Mutating a minibinder against a DUF7770 protein

The starting design is an 82-residue minibinder that lays its third strand along its target, a DUF7770 domain-containing protein from Onygenales. All structures and binding outcomes here come from computation rather than experiment.

Target sequence: MSQPISTDDLINPVRVIRVTIHTMGFPFESSTRSDNHASIFLVVNSESSVRMTMMNNYSEMACEYDVSLSSVKDVDLKPTTNATVGEFLGLIHQKKLDQYELHADGVGCRFWVKSALQAFQTAGLIDPSASVSQAYEALEYNYSRNQPPQLSPMIAGKFLSNP

Starting binder: GIKVSLSFNDEGYLVVVIENSKGYRFRLTFDEKNAIASYEEKDDKLIITLDDLDTGNIYTLTYELDEEDDTAALKAVKKEKR

Structure prediction before any mutation:
């Protein structure tokens, strides 16, 4: 359930970068596996996190507090000490990560998340000890409740320019 | 260039939308309901000021504008009282 973010959190440190894969339910009645959506959560404290996600509107990115009840896979990464929500948002804008179109079929969110993580890593916002490869590996799979993960090709959307 | 939209949504929360010349948008919804929000573009910077009338906190968000890249990147956030 989405909530507005706190203005104070822009200057608050991020405690955890959480890569989350959500179930979207079955796309067709005959389907045996659910569709997935991927998001990044900037965890600020035990009760709140800022979700960075590509909206279903192909031309818009939003950041809001959210609690995922549909999560089927999480990978937690340690941010660099004292990196703030505002610094992550600033990097998103600086690298044009917000200028992204999902693929025509509405897929491409996993590629967006991977691209954002690469930018965070290159900019030094992820602690060097964090195993970002675990997040990259998790993003290669489809997750359906009560079934093992299944390798699923990552379909790219389109960045307006190189992030 | 960069376009900035400041508005309050149906729930009364401040919504900031930053849009580039090609129509790509970044949306932030803040928990400020009783506030005066304004912006000023000056010297390749976009400065958004949020004066929370309930708390007396004044937030200043400074974006760097890159005219060549058509971007606005958040670079500083300042909180002060009154």
């Amino acid at each position: 359930m989405s909530q507005p973010i706190s203005t104070d959190d822009l200057i608050n440190p991020v405690r955890v970068i959480r890569v989350t894969i959500h179930t979207m339910g079955f796309p067709f009645e005959s389907s045996t596996r659910s569709d997935n959506h991927a998001s990044i959560f900037l965890v600020v404290n035990s009760e709140s996190s800022v979700r960075m996600t590509m909206m279903n509107n192909y031309s818009e990115m939003a950041c809001e507090y959210d609690v995922s009840l549909s999560s089927v896979k999480d990978v937690d990464l340690k941010p660099t000490t004292n990196a703030t929500v505002g610094e992550f948002l600033g990097l998103i804008h600086q690298k044009k990560l917000d200028q992204y179109e999902l693929h025509a079929d509405g897929v491409g969110c996993r590629f967006w998340v991977k691209s954002a993580l690469q930018a965070f890593q290159t900019a030094g916002l992820i602690d060097p000890s964090a195993s970002v490869s675990q997040a990259y590996e998790a993003l290669e799979y489809n997750y359906s409740r009560n079934q093992p993960p299944q390798l699923s090709p990552m379909i790219a959307g389109k960045f307006l320019s190189n992030p | 260039g960069i376009k900035v939209s400041l508005s309050f949504n149906d729930e009364g929360y401040l919504v900031v939308v930053i849009e580039n010349s090609k129509g790509y948008r970044f949306r932030l919804t803040f928990d400020e309901k009783n506030a005066i929000a304004s912006y000023e573009e000056k010297d390749d910077k976009l400065i958004i000021t949020l004066d929370d009338l309930d708390t007396g906190n004044i937030y200043t968000l400074t974006y760097e504008l890159d005219e060549e890249d058509d971007t606005a990147a958040l670079k500083a956030v300042k909180k002060e009282k009154r």

Binder strand 3 pairs backbone to backbone with the target at S59, M61 and C63, then with target I5. Binder strands 6 and 7 cover the target's helical residues from T7 to I11 and from G86 to Q94. Each candidate mutates the binder that is best so far, the incumbent.

The first candidate is G23->N, at a strand 3 glycine that grazes target S59. The computed result is weaker binding. No reliable pose emerges; perhaps this spot needs glycine's small size or backbone freedom.

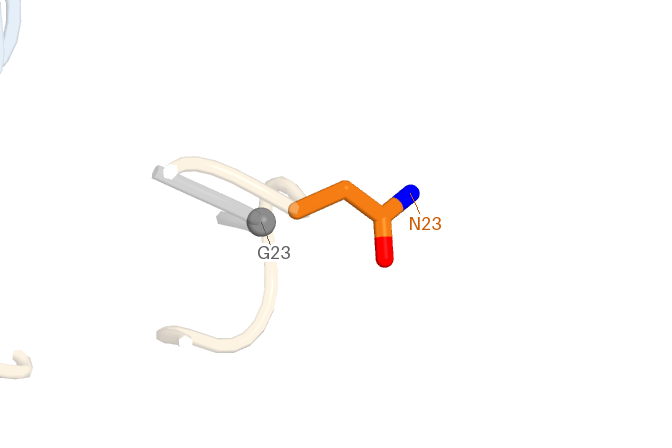
G23->N, with no target residue near enough to draw; close-ups show old side chains in gray, new ones in orange and target residues in blue. The close-ups each come from a single predicted structure, whose polar contacts are dashed; only those that persist from model to model count as bonds in the text.

Next come Y24->W and D69->H. The strand 3 tyrosine rests against target S59, Q99, E101 and L160, and the loop aspartate salt-bridges target K96. Relative to the incumbent, the predicted interaction is weaker. The pose is uncertain, and either the bulkier ring or the lost charge could be responsible.

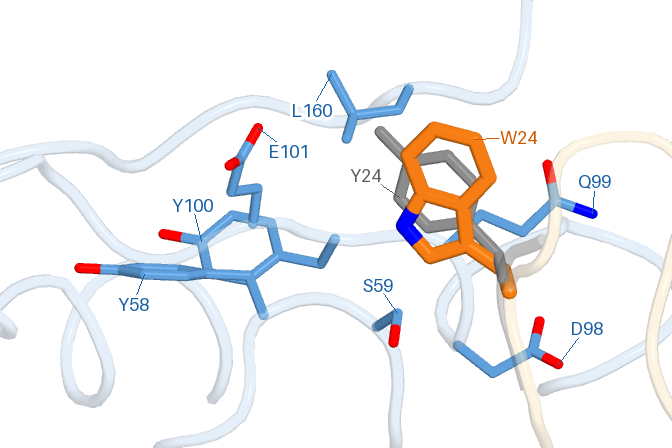
Y24->W among target S59, Q99, E101 and L160.

N20->Q lengthens a strand 2 side chain that hydrogen-bonds to target Q99. In silico, it looks like a downgrade. There is no dependable pose, though the extra methylene may misplace the amide.

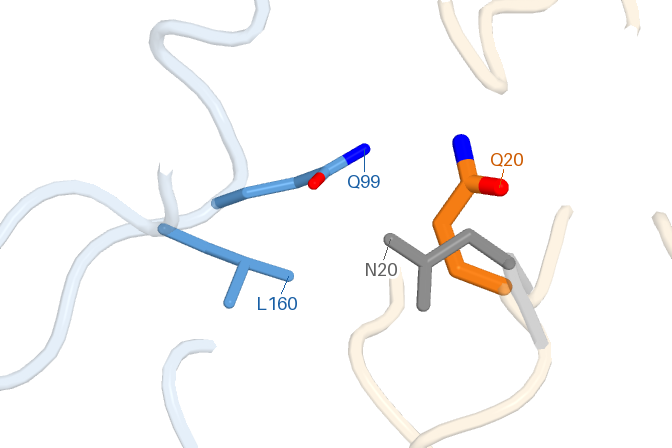
N20->Q near target Q99 and L160.

D31->A alters a loop residue that touches target P4, I5 and S6. The modelled grip tightens, and the mutation is kept. Alanine retains the P4 contact and the backbone bond to I5, and binder E32 gains a bond to the target's T7 backbone, although binder R27 loses some contacts. Plausibly, a small nonpolar group suits this spot better than a partly buried charge.

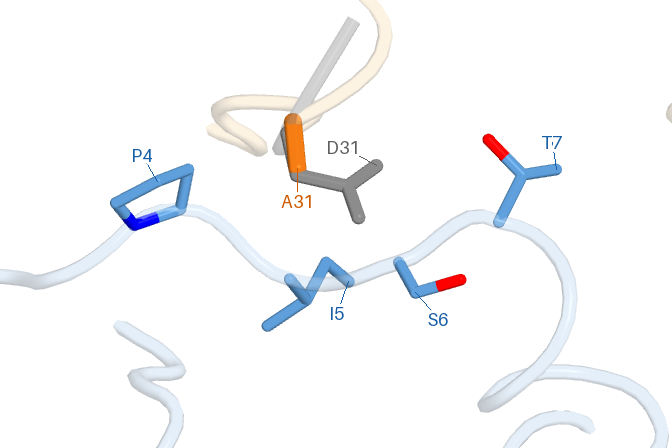
D31->A beside target P4, I5, S6 and T7.

L74->Q changes a strand 7 leucine lying against target G86. Predicted binding is greatly diminished, with no convincing pose. Glycine leaves a helix surface exposed, and leucine probably covers it better than a polar amide can.

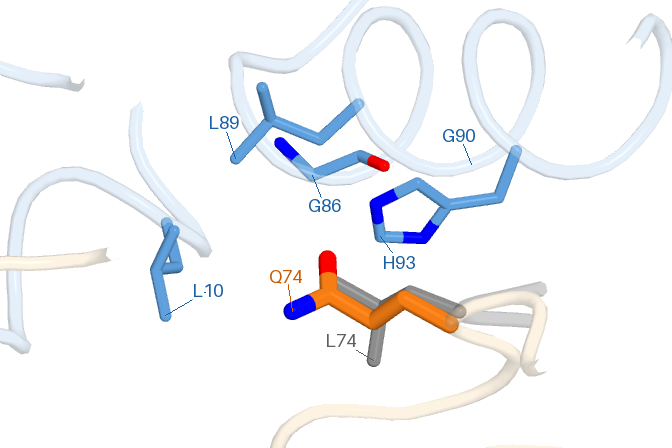
L74->Q facing target L10, G86, L89, G90 and H93.

Y13->K replaces a strand 2 ring that sits on target P4. Binding computes as weaker, and the binder cannot be placed with confidence. Aromatic rings stack well on proline, which lysine probably cannot imitate.

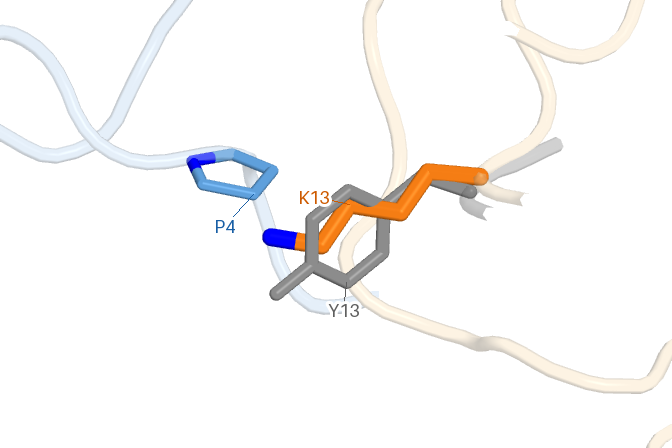
Y13->K beside target P4.

Y59->S and L61->Q both fall in strand 6. The tyrosine contacts target T7 and hydrogen-bonds to D8, while the leucine meets target L10. Against the incumbent, the predicted interaction is far weaker. No trustworthy pose remains. Both mutations remove nonpolar surface, but their effects cannot be separated.

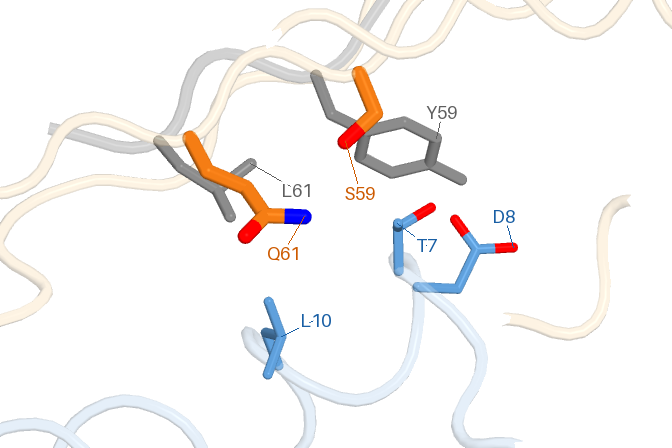
Y59->S and L61->Q opposite target T7, D8 and L10.

F26->M, at a strand 3 ring nestled against target M61, H93 and D98, comes with Y59->D, at the tyrosine bonded to target D8. In silico, this looks like a major downgrade. The pose is unresolved. Two rings are gone, and the new aspartate may also repel D8.

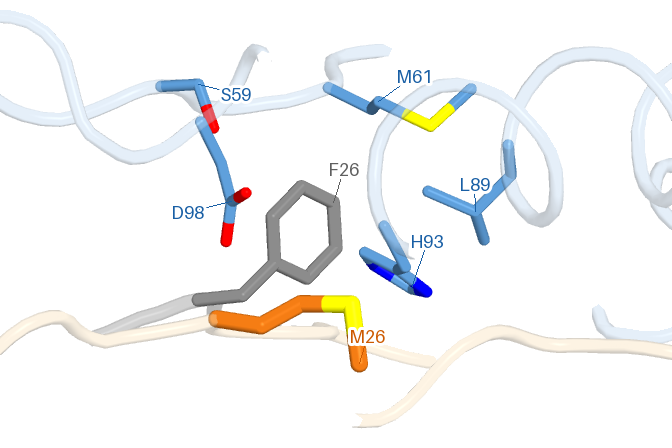
F26->M laid onto the earlier design's pose, near target M61, H93 and D98.

E11->D and E32->L alter two loop residues. The first has no steady target contact, and the second hydrogen-bonds to target T7. The modelled grip tightens, and both are carried forward. D11 still makes no lasting contact and L32 only brushes T7, but binder R25 and R27 gain packing on target E60, and R27 regains its backbone bond to target C63. Better seating of strand 3 may explain it, though neither mutation can be credited alone.

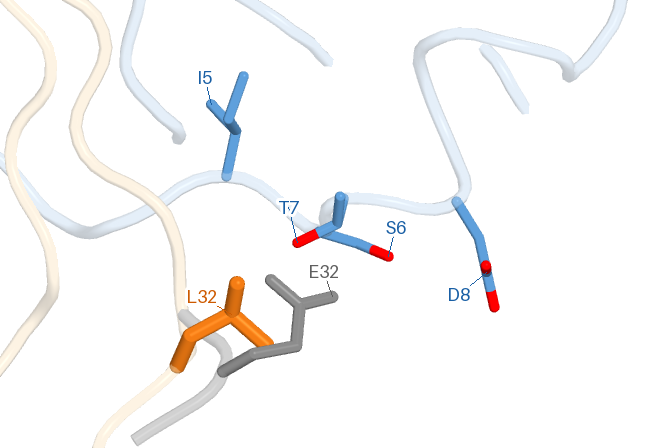
E32->L near target I5, S6, T7 and D8.

N20->Q and L74->Q now appear together. In this incumbent, the asparagine skims target Q99 and L160, while the leucine covers target G86 and bonds through its backbone to H93. Predicted binding falls sharply, without a reliable pose. That agrees with their separate results, where L74->Q cost more.

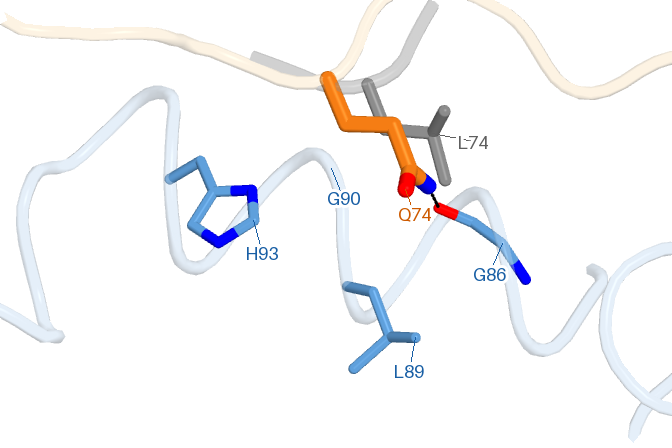
L74->Q against target G86, L89, G90 and H93.

L50->T changes a strand 5 residue in only glancing contact with target T7. Binding computes as much weaker. Threonine has no steady target contact, binder R27 loses packing on target E60, and binder L74 loses its bond to target H93. So marginal a contact hardly explains this; the leucine may support the binder's own fold.

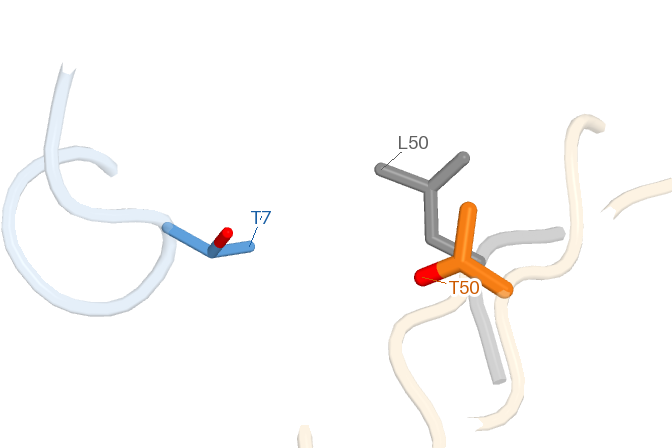
L50->T near target T7.

Y24->F removes a hydroxyl from the ring that touches target S59, Q99, Y100 and L160 and hydrogen-bonds to E101. The predicted interaction is stronger, making this the new incumbent. Phenylalanine keeps the packing without the E101 bond, and binder D70 gains a backbone bond to target Q99. The site seems to value the ring more than the hydroxyl.

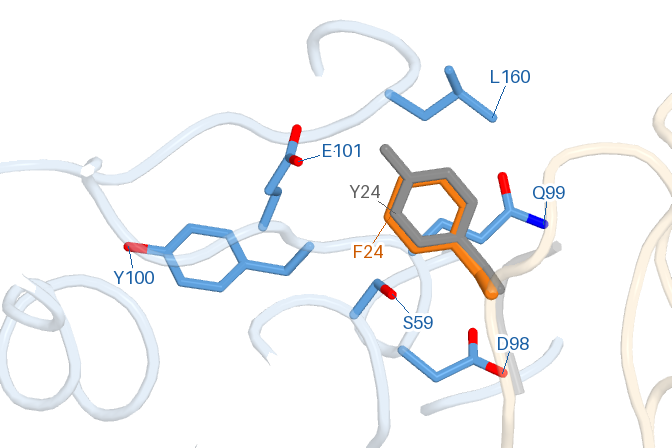
Y24->F among target S59, Q99, Y100, E101 and L160.

F26->Q is paired with A73->L in strand 7. The phenylalanine contacts target M61, C63, I92, H93 and D98, and the alanine meets target H93 and Q94. In silico, the pair looks like a severe downgrade. L73 keeps the same partners. Q26 hydrogen-bonds to H93 and D98 but gives up M61, C63 and I92, and strand 3 shifts along the target. Lost hydrophobic packing is a likely cause, though the leucine may contribute.

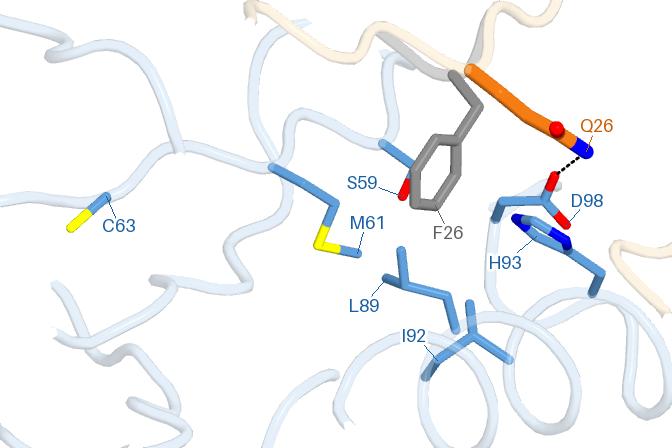
F26->Q among target M61, C63, I92, H93 and D98.

R27->Q alters a strand 3 arginine that salt-bridges target E60, touches A62 and pairs with the M61 and C63 backbone. The modelled grip loosens greatly. Glutamine only grazes target S59 and M61, and binder R25 also loses its backbone bond to M61. The charge pair probably helps hold the strands in register.

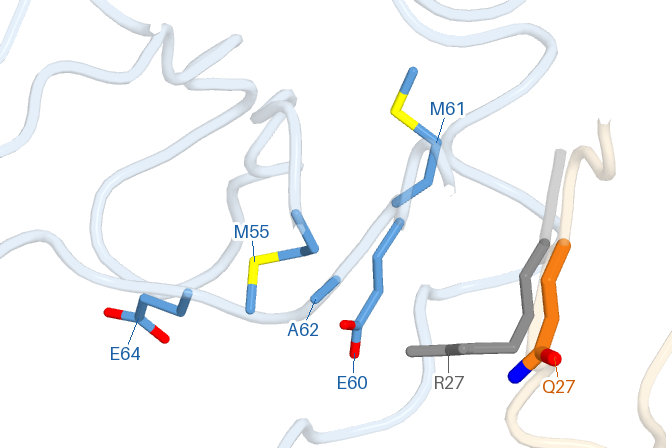
R27->Q opposite target E60, M61, A62 and E64.

L28->M and T71->S change a strand 3 residue touching target C63 and a strand 7 residue touching target K96. Predicted binding is enhanced, and both are retained. M28 lightly meets target C63 and L89, and S71 lightly meets target K96 and Q99. These faint contacts do not explain the gain.

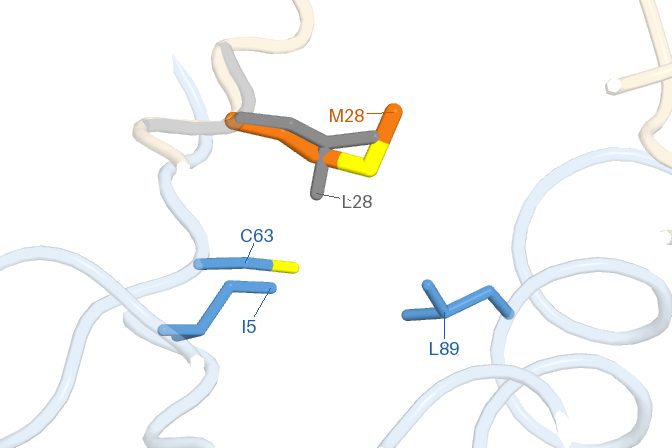
L28->M near target I5, C63 and L89.

D70->S and A72->L both sit in strand 7, where the aspartate's backbone bonds to target Q99 and the alanine brushes target H93. Binding computes as far weaker. S70 loses that bond and L72 adds no packing, while binder F26 and L74 lose contact with target D98 and G86 respectively. Either mutation might displace the strand.

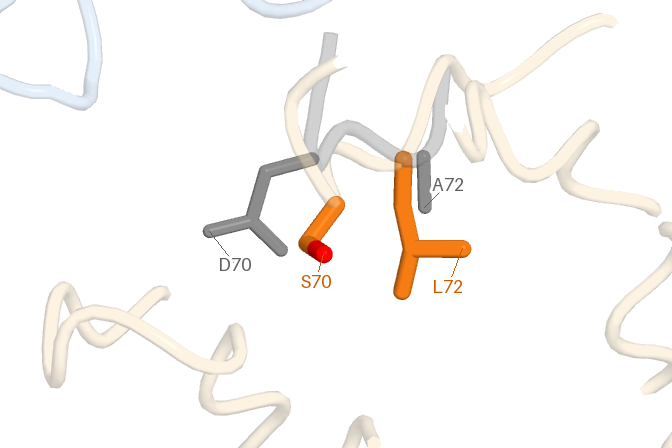
D70->S and A72->L, with no target residue near enough to draw.

Y13->E and A72->H replace the ring on target P4 and the alanine beside target H93. The predicted interaction is far weaker than the incumbent's. E13 still touches P4, and H72 now rests on H93, so contacts alone do not account for it. The result fits the earlier losses involving a charge at position 13 or a larger residue at 72.

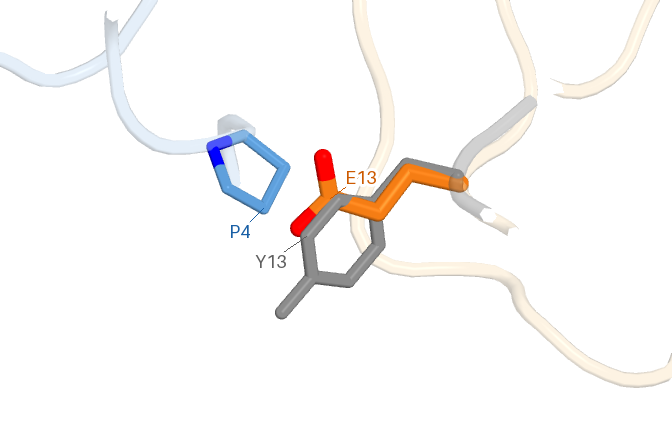
Y13->E beside target P4.

The best design overall carries E11->D, Y24->F, L28->M, D31->A, E32->L and T71->S. It is predicted to bind far better than the start, with a confidently modelled interface.

Final binder: GIKVSLSFNDDGYLVVVIENSKGFRFRMTFALKNAIASYEEKDDKLIITLDDLDTGNIYTLTYELDEEDDSAALKAVKKEKR

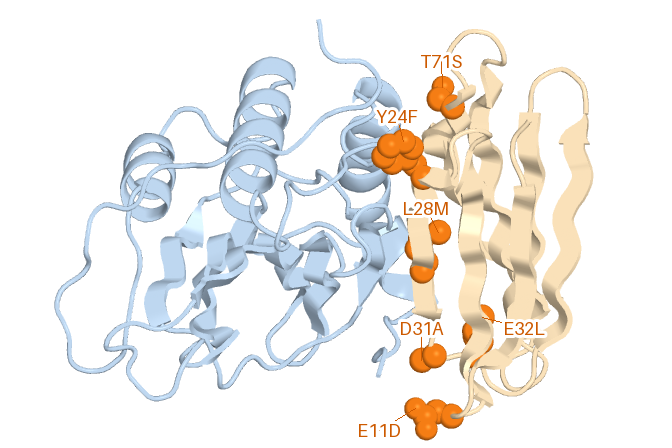
The final complex, with the target pale blue, the binder pale orange and side chains that differ from the start as orange spheres.

For this target, the predictions favor a binder strand paired with target S59 to C63 and with I5, with arginine at binder position 27 facing target E60. They favor phenylalanine at binder 24 near target L160, tyrosine at 13 and alanine at 31 against target P4, and leucine at 74 over target G86. Binder G23, N20 and L50 are best left alone despite their light contacts.

On the less direct evidence of paired mutations, they also favor keeping binder F26 between target M61 and H93, Y59 and L61 over the target's first helix, D69 beside target K96, and a small residue at binder 72. The main thing to avoid is trading nonpolar packing for polar or charged side chains, even ones that offer new hydrogen bonds.